# Fitting a nanobody to the strands and loops of an integrase

The surface covered by this nanobody consisted of a stretch of β-strand, a turn carrying a leucine and an aspartate, and a neighboring loop, with one helix contributing a methionine. It belonged to an integrase from Phyllobacteriaceae, and the sequence used may represent just one domain of that protein.

Target sequence: MAFEGLKLVAAPKQAPTDPASKRRQRLIMQIDHQLYMAEPENVGRKFRGRWWTIDLDGKPTLSIKYGKVPLELAKGKHAIACSDMTGVVDALKKAREAAIEGTFDSQLTVVSEQVRARFKKGR

Starting nanobody: QLQLVESGGGLVQAGGSMRLSCAASGSIFDYVMGWHRQAPGKQRELVAAIKGDRIKYDDSVKGRFTISRDNTKNTVYLQMNSLKVEDTAVYYCARGGANGYPGWKYWGQGTQVTVSS

Modelled complex:
Amino acid sequence: MAFEGLKLVAAPKQAPTDPASKRRQRLIMQIDHQLYMAEPENVGRKFRGRWWTIDLDGKPTLSIKYGKVPLELAKGKHAIACSDMTGVVDALKKAREAAIEGTFDSQLTVVSEQVRARFKKGR
Amino acid sequence: QLQLVESGGGLVQAGGSMRLSCAASGSIFDYVMGWHRQAPGKQRELVAAIKGDRIKYDDSVKGRFTISRDNTKNTVYLQMNSLKVEDTAVYYCARGGANGYPGWKYWGQGTQVTVSS
Repeated sequence: MAFEGLKLVAAPKQAPTDPASKRRQRLIMQIDHQLYMAEPENVGRKFRGRWWTIDLDGKPTLSIKYGKVPLELAKGKHAIACSDMTGVVDALKKAREAAIEGTFDSQLTVVSEQVRARFKKGR
Repeated sequence: QLQLVESGGGLVQAGGSMRLSCAASGSIFDYVMGWHRQAPGKQRELVAAIKGDRIKYDDSVKGRFTISRDNTKNTVYLQMNSLKVEDTAVYYCARGGANGYPGWKYWGQGTQVTVSS
């Protein structure tokens, strides 16, 4: 008997996670995935969804994304020019701290509502 | 494992022309290909780069140098016209990496270009 001798109980009730917290958590998880792909042993491996591209001078340009949408980092600025992958990692860590502090929360709400509106319109 | 072999360097008088070739042992399609140079006592610098239809030149060579490629021969060229003494350097061919790999992953051994006054 798999659970004999154990006191089985109902799952504890928890407060519902609000949508804004879920969006923030999703962004943080995606940043952590980008950090994994940017590790020296993983750079150049066959992954999908990298947030950086390599320009003709061999230097990376990074965007912080929610879904496919680049987030605005300053007025009119949606990317970070980095000199190398150490710069990409540093920028990702700074974006992670900003996400934890809620810096992107209003943008995440707007982007989520725009995606939802397009989905309803495209039905 | 990819090998790049430069050829075409040598001695040329100022105002002359020279064409460098870079033969790759594998595909150059979909990769950034670049020519770099290093003069004595100076850091290596990008001279020209090409990927697809996109091309970039250093300001010091713009209008005098032309990068081109032949994907069927896996070969990159650098046509150098109106050569100046300050163009004297070892010229290196390089290829970028795949899958978001930064910088230049593969390098040739270089070919000397000497421009005499």

All structures here were predicted, and every outcome reflects a model's scoring of the interface rather than a measurement. A script chose the replacements, making each in the best design so far, called the parent. Residues are numbered sequentially along each chain, without an antibody numbering scheme.

In the starting model, the nanobody's CDR3 loop reached from target G44 across W52 to G58. Residues from CDR1, CDR2 and the framework gathered around the turn at target L56 and D57.

## CDR3 beside the target's V43–W52 segment

The first design carried A98S, in CDR3, where the alanine only grazed target G44. The replacement was predicted to weaken binding. The model could not place this nanobody with confidence, so there were no reliable contacts to explain the cost of adding a hydroxyl group.

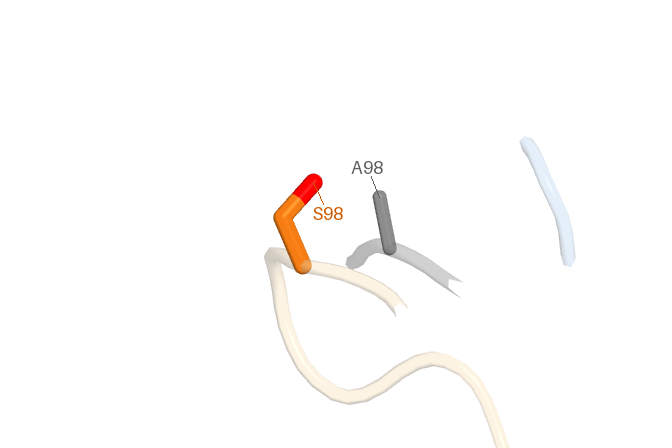
Close-up of A98S, with the old side chain in gray and the new in orange; target residues, blue in close-ups, are too distant to be drawn here. Here and below, any dashes link polar atoms that lie close in one sampled model; a bond that most other predictions lack is treated as absent in the text.

Y101E exchanged an aromatic CDR3 residue, which rested against target G44, for a negatively charged one. Predicted binding improved, and this design became the parent. The glutamate lay against both V43 and G44 of the target. Elsewhere, binder K51 gained a hydrogen bond to the backbone of target I54 and binder P102 packed against that same isoleucine, while binder K56 lost its salt bridge to target D57. A slimmer, more flexible side chain may have let the nanobody settle closer to the strand. The target loop is rich in basic residues, but the glutamate formed no salt bridge with them.

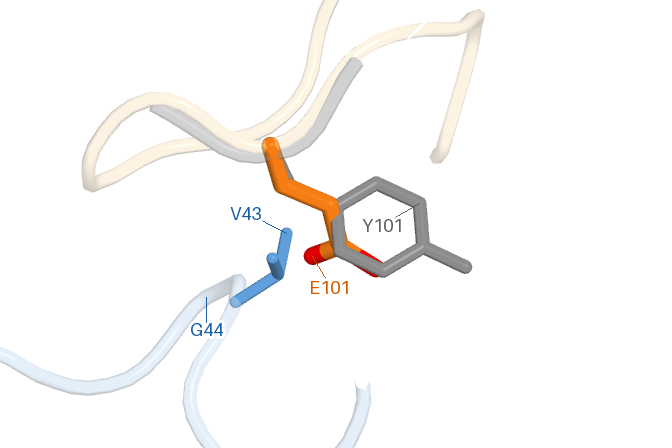
Y101E beside target V43 and G44.

A98P put proline in place of the alanine that skimmed target G44. This design was expected to be a weaker binder than its parent and was set aside. The proline made equally faint contact with G44, so the contacts did not account for the difference. Since serine also fared poorly here, alanine may have suited the shape of CDR3 itself.

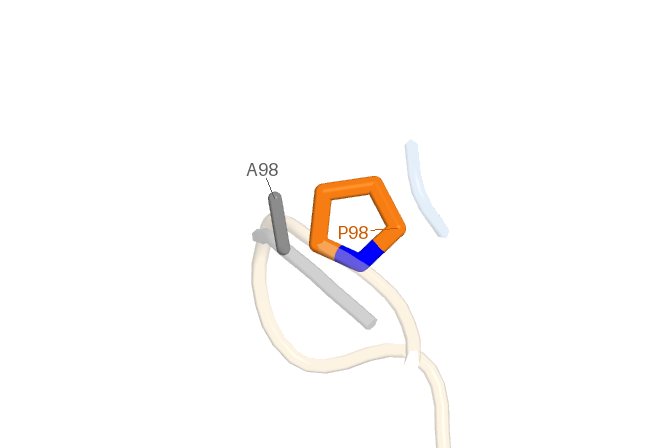
The A98P replacement, with no target residue near enough to be drawn.

G100R introduced a long, positively charged side chain at a CDR3 glycine whose backbone hydrogen-bonded to target W52. Predicted binding was greatly reduced, and no trustworthy arrangement of the complex emerged. A backbone hydrogen bond requires the main chain to approach closely, which probably left little room for arginine.

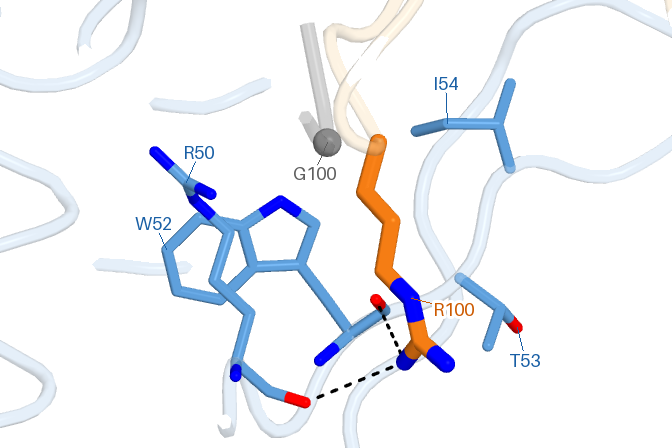
G100R with target R50, W52, T53 and I54.

G100Y replaced the same glycine, the partner of target W52, with an uncharged aromatic residue. The result was a far poorer predicted binder, again without a dependable placement on the target. Arginine and tyrosine differ in chemistry but share bulk, which suggested a problem of space or of lost backbone freedom. The parent kept G100.

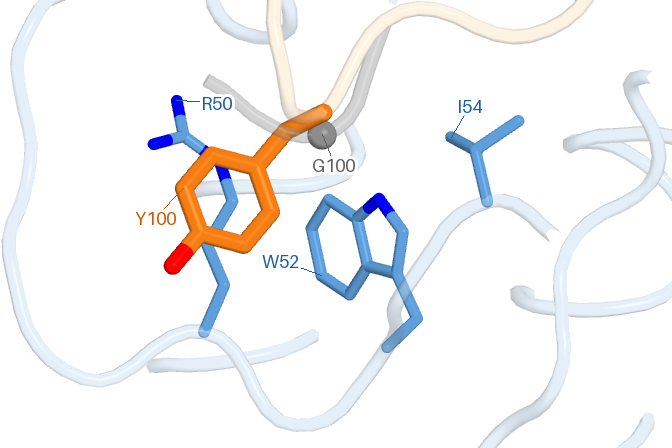
G100Y with target R50, W52 and I54.

## Around the target's L56

In CDR1, V32I added one carbon to a valine that packed against target L56. It was predicted to strengthen binding and was carried forward with Y101E. The isoleucine kept the L56 contact and also reached target I54, while binder P102 gained contact with target P60. Polar interactions were lost: the hydrogen bond from binder K51 to target I54, and the salt bridge between binder R54 and target D55. Fuller coverage of the hydrophobic I54 and L56 side chains plausibly outweighed those losses, as polar groups at a protein surface can often be satisfied by water.

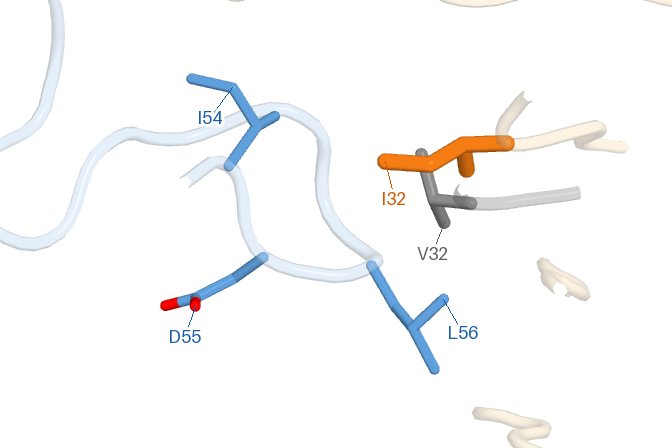
V32I next to target I54, D55 and L56.

W104Y changed a CDR3 tryptophan that lay against target D57 and G58. This design was superior by the score and became the parent, now carrying Y101E, V32I and W104Y. In place of the tryptophan's packing, the tyrosine formed a hydrogen bond to the backbone of target L56, and binder P102 lost its contact with target P60. Turns often leave backbone groups exposed, and a hydroxyl at the tip of a rigid ring appeared well placed to meet one.

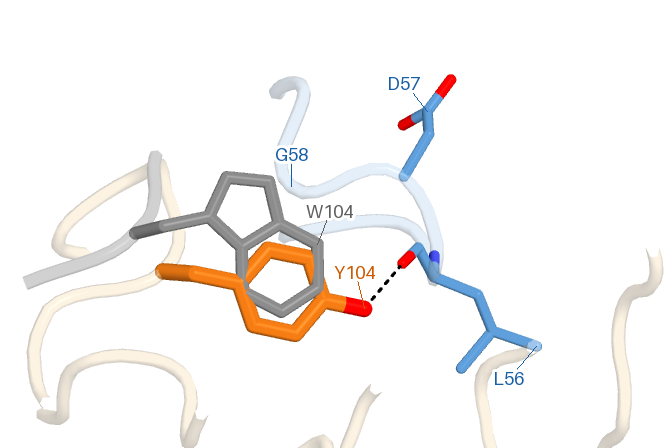
W104Y at the turn formed by target L56, D57 and G58.

## Across CDR3 and the edge of CDR2

G100A added only a methyl group to the glycine bonded to target W52. Predicted binding was reduced, though less severely than with arginine or tyrosine, and glycine stayed. The alanine preserved the backbone hydrogen bond and packed against target R50 and W52, while binder K56 gained packing against target D57. The added contacts therefore did not explain the outcome. Even a methyl may have crowded this spot, or the loop may have preferred backbone angles that glycine adopts most easily.

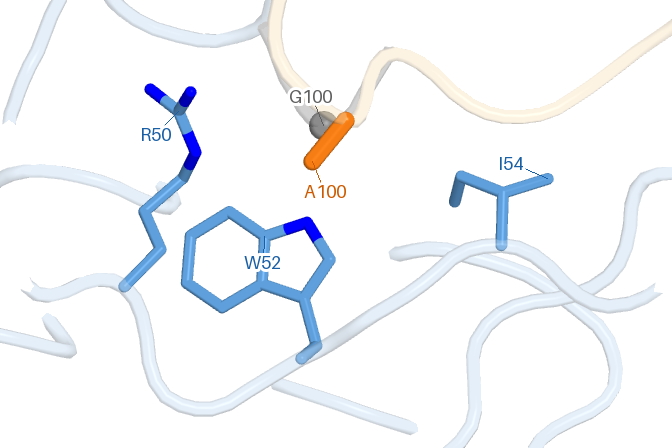
G100A alongside target R50, W52 and I54.

E101Q removed the charge from the glutamate, which in this parent touched target V43. Predicted binding was essentially unchanged, so the parent retained E101. Glutamine has nearly the same shape and made the same contact with V43. This suggested that the earlier gain over tyrosine owed more to size or flexibility than to negative charge.

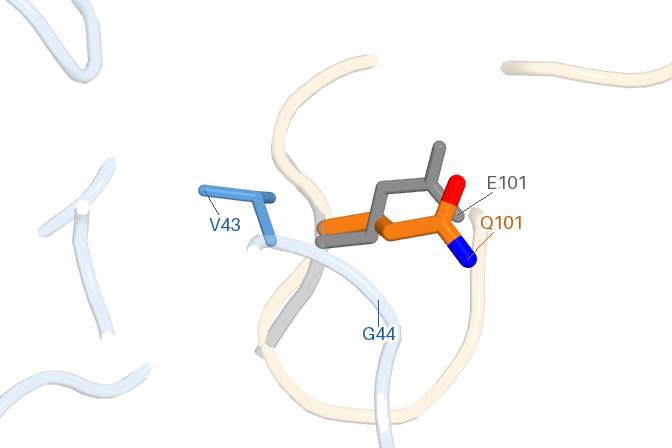
E101Q near target V43 and G44.

In CDR2, I55T put a smaller, polar residue in place of an isoleucine that just brushed target L56. The design scored about level with the parent and was not adopted. Threonine remained just as marginal to the interface, which probably explains why the change in chemistry mattered so little.

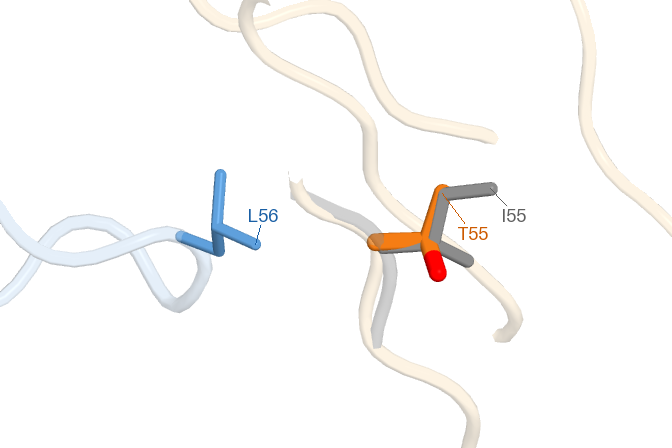
The binder's I55T replacement and target L56.

G103Y placed an aromatic ring on a CDR3 glycine that shared a backbone-to-backbone hydrogen bond with target G58. It was predicted to weaken binding sharply, and the model found no convincing way to seat the nanobody. Two facing glycines allow their chains to come very close, and tyrosine likely prevented that approach.

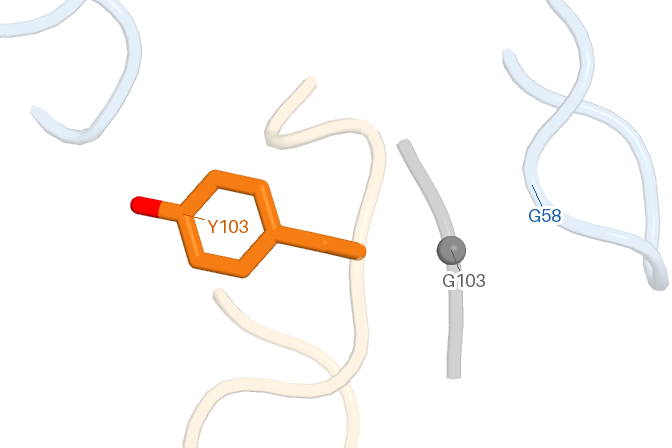
G103Y opposite target G58.

N99G removed a CDR3 side chain that hydrogen-bonded to the backbone of target G44 and lay along G44, R45 and K46. The asparagine's own backbone also bonded to target R50. Predicted binding stayed about the same, and the parent kept N99. Glycine made only glancing contact with the target loop, but binder G100 and E101 gained main-chain hydrogen bonds to the backbone of target V43, and binder P102 reached target P60. CDR3 seemed to compensate by settling differently, a reminder that a residue with extensive contacts can still be replaceable.

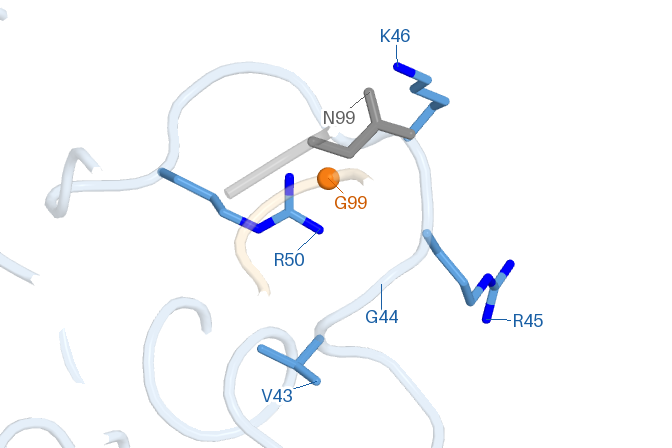
N99G along target V43, G44, R45, K46 and R50.

## The target's L56–G58 turn and the W52 strand

Y104L substituted leucine for the tyrosine that hydrogen-bonded to the backbone of target L56. This design was expected to be a much weaker binder. Leucine, shorter and with no polar group on its side chain, made no consistent contact with the target. Both tryptophan and tyrosine had reached the turn, so the position appeared to need the reach of an aromatic residue, with tyrosine offering a hydrogen bond as well.

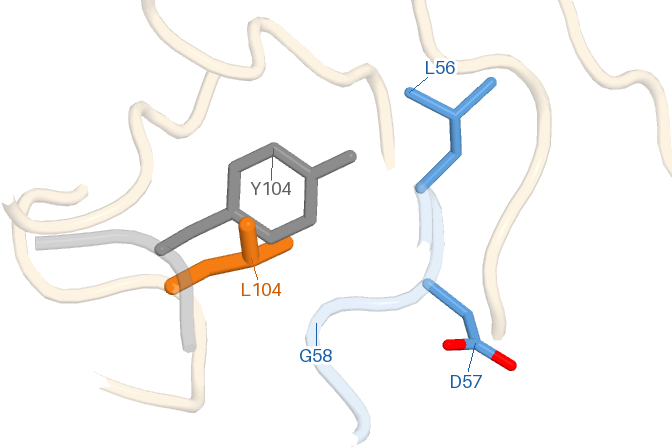
Y104L with target L56, D57 and G58.

K56E reversed the charge of a CDR2 lysine. In the current parent, this lysine packed against target L56 and once again formed a salt bridge with target D57. Predicted binding was greatly reduced. Glutamate still touched L56, but the salt bridge was gone, and its negative charge was probably repelled by the aspartate.

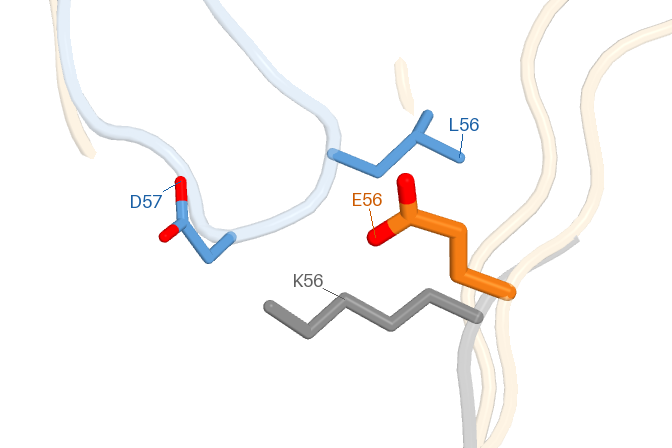
The binder's K56E replacement beside target L56 and D57.

G103S gave a small polar side chain to the glycine paired with the backbone of target G58. The design was far inferior by the score, and its position on the target was left uncertain. Serine is much smaller than tyrosine, so the similar outcome suggested that this position tolerated hardly any side chain.

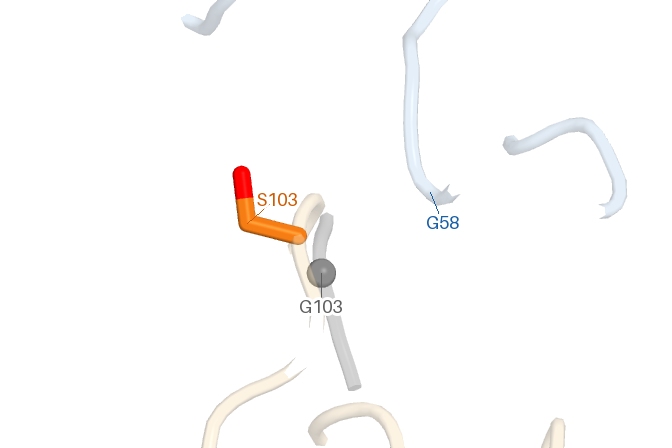
G103S facing target G58.

K56V replaced the lysine that contacted target L56 and D57 with a short hydrophobic residue. It made a poorer predicted binder, although the drop was smaller than with glutamate. Valine maintained the packing against L56 but could not form the salt bridge. The ranking of positive above neutral above negative fitted an electrostatic interaction with D57, and lysine stayed in the parent.

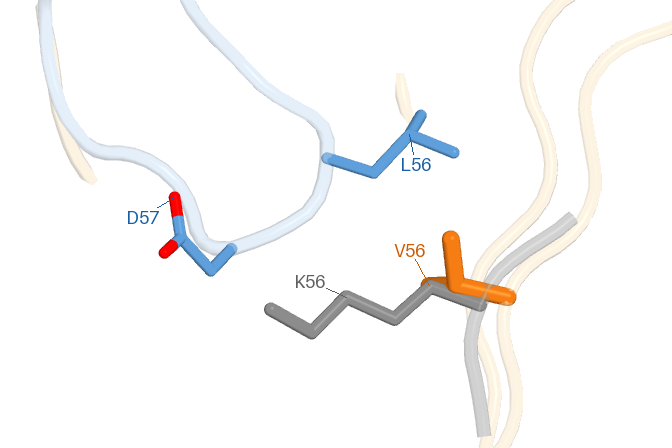
The binder's K56V replacement with target L56 and D57.

G103D brought a carboxylate to the glycine that bonded with target G58. This replacement was predicted to weaken binding severely. The backbone hydrogen bond survived, and binder K56 even gained packing against target D57, so the contacts offered no clear cause. With aromatic, small polar and acidic residues all faring badly, the likeliest explanation was a need for glycine's compactness or its unusual range of backbone angles.

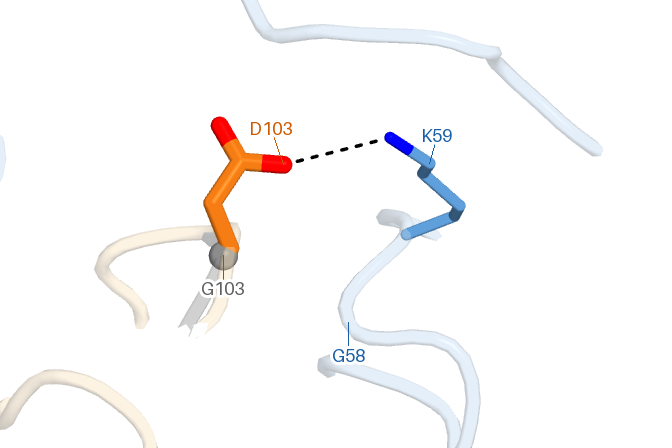
G103D near target G58 and K59.

G100Y was tried again at the glycine bonded to target W52, now in a parent that included I32 and Y104. Predicted binding was once more greatly reduced. This time the model did place the tyrosine, which packed against target R50 and W52 and kept the backbone hydrogen bond. Next door, however, binder N99 lost its hydrogen bond to target G44 and its packing against G44 and R45. Accommodating the ring may have displaced that part of CDR3, without the compensating backbone bonds seen with N99G.

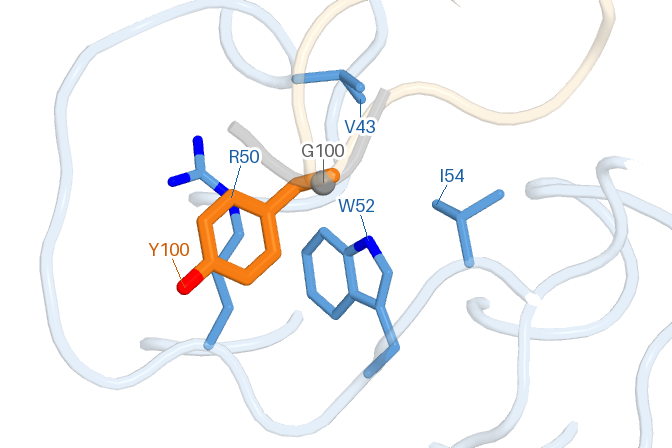
G100Y among target V43, R50, W52 and I54.

## The interface as a whole

The best design of the series combined V32I, Y101E and W104Y. It was a far better predicted binder than the starting nanobody, and its interface was modelled with moderate confidence.

Final nanobody: QLQLVESGGGLVQAGGSMRLSCAASGSIFDYIMGWHRQAPGKQRELVAAIKGDRIKYDDSVKGRFTISRDNTKNTVYLQMNSLKVEDTAVYYCARGGANGEPGYKYWGQGTQVTVSS

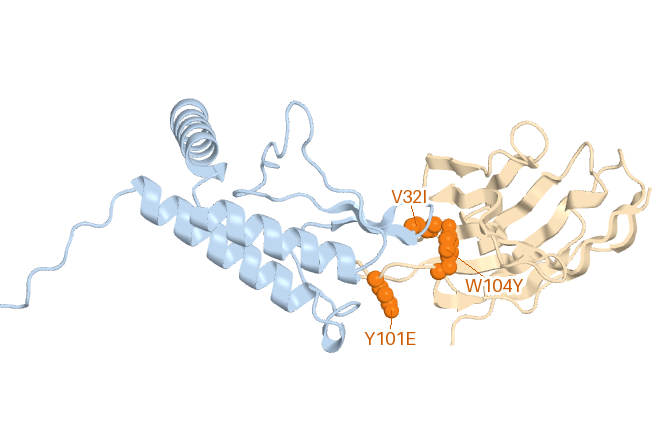
The whole final complex, with the target in pale blue, the nanobody in pale orange and the side chains changed by V32I, Y101E and W104Y as orange spheres.

Against this target, the predictions favored a binder that surrounded the L56–G58 turn while laying its CDR3 backbone close to W52 and G58. The target's hydrophobic I54 and L56 were better served by isoleucine than valine at binder position 32. Binder A49, R54 and K56 also packed around L56, and binder P102 spanned target I54 and M85, although positions 49, 54 and 102 were never varied. At the turn, the preferred partners were a positively charged lysine at binder position 56, for target D57, and a tyrosine at 104, for the backbone of target L56.

Within CDR3, the predictions called for glycine at both 100 and 103, alanine over serine or proline at 98, and a flexible polar residue such as glutamate or glutamine at 101, against target V43. Binder positions 55 and 99 each tolerated the one replacement tried. The changes to avoid were any side chain at 103, any at 100 and especially a bulky one, a shorter aliphatic residue at 104, and loss of the positive charge at 56, above all its reversal.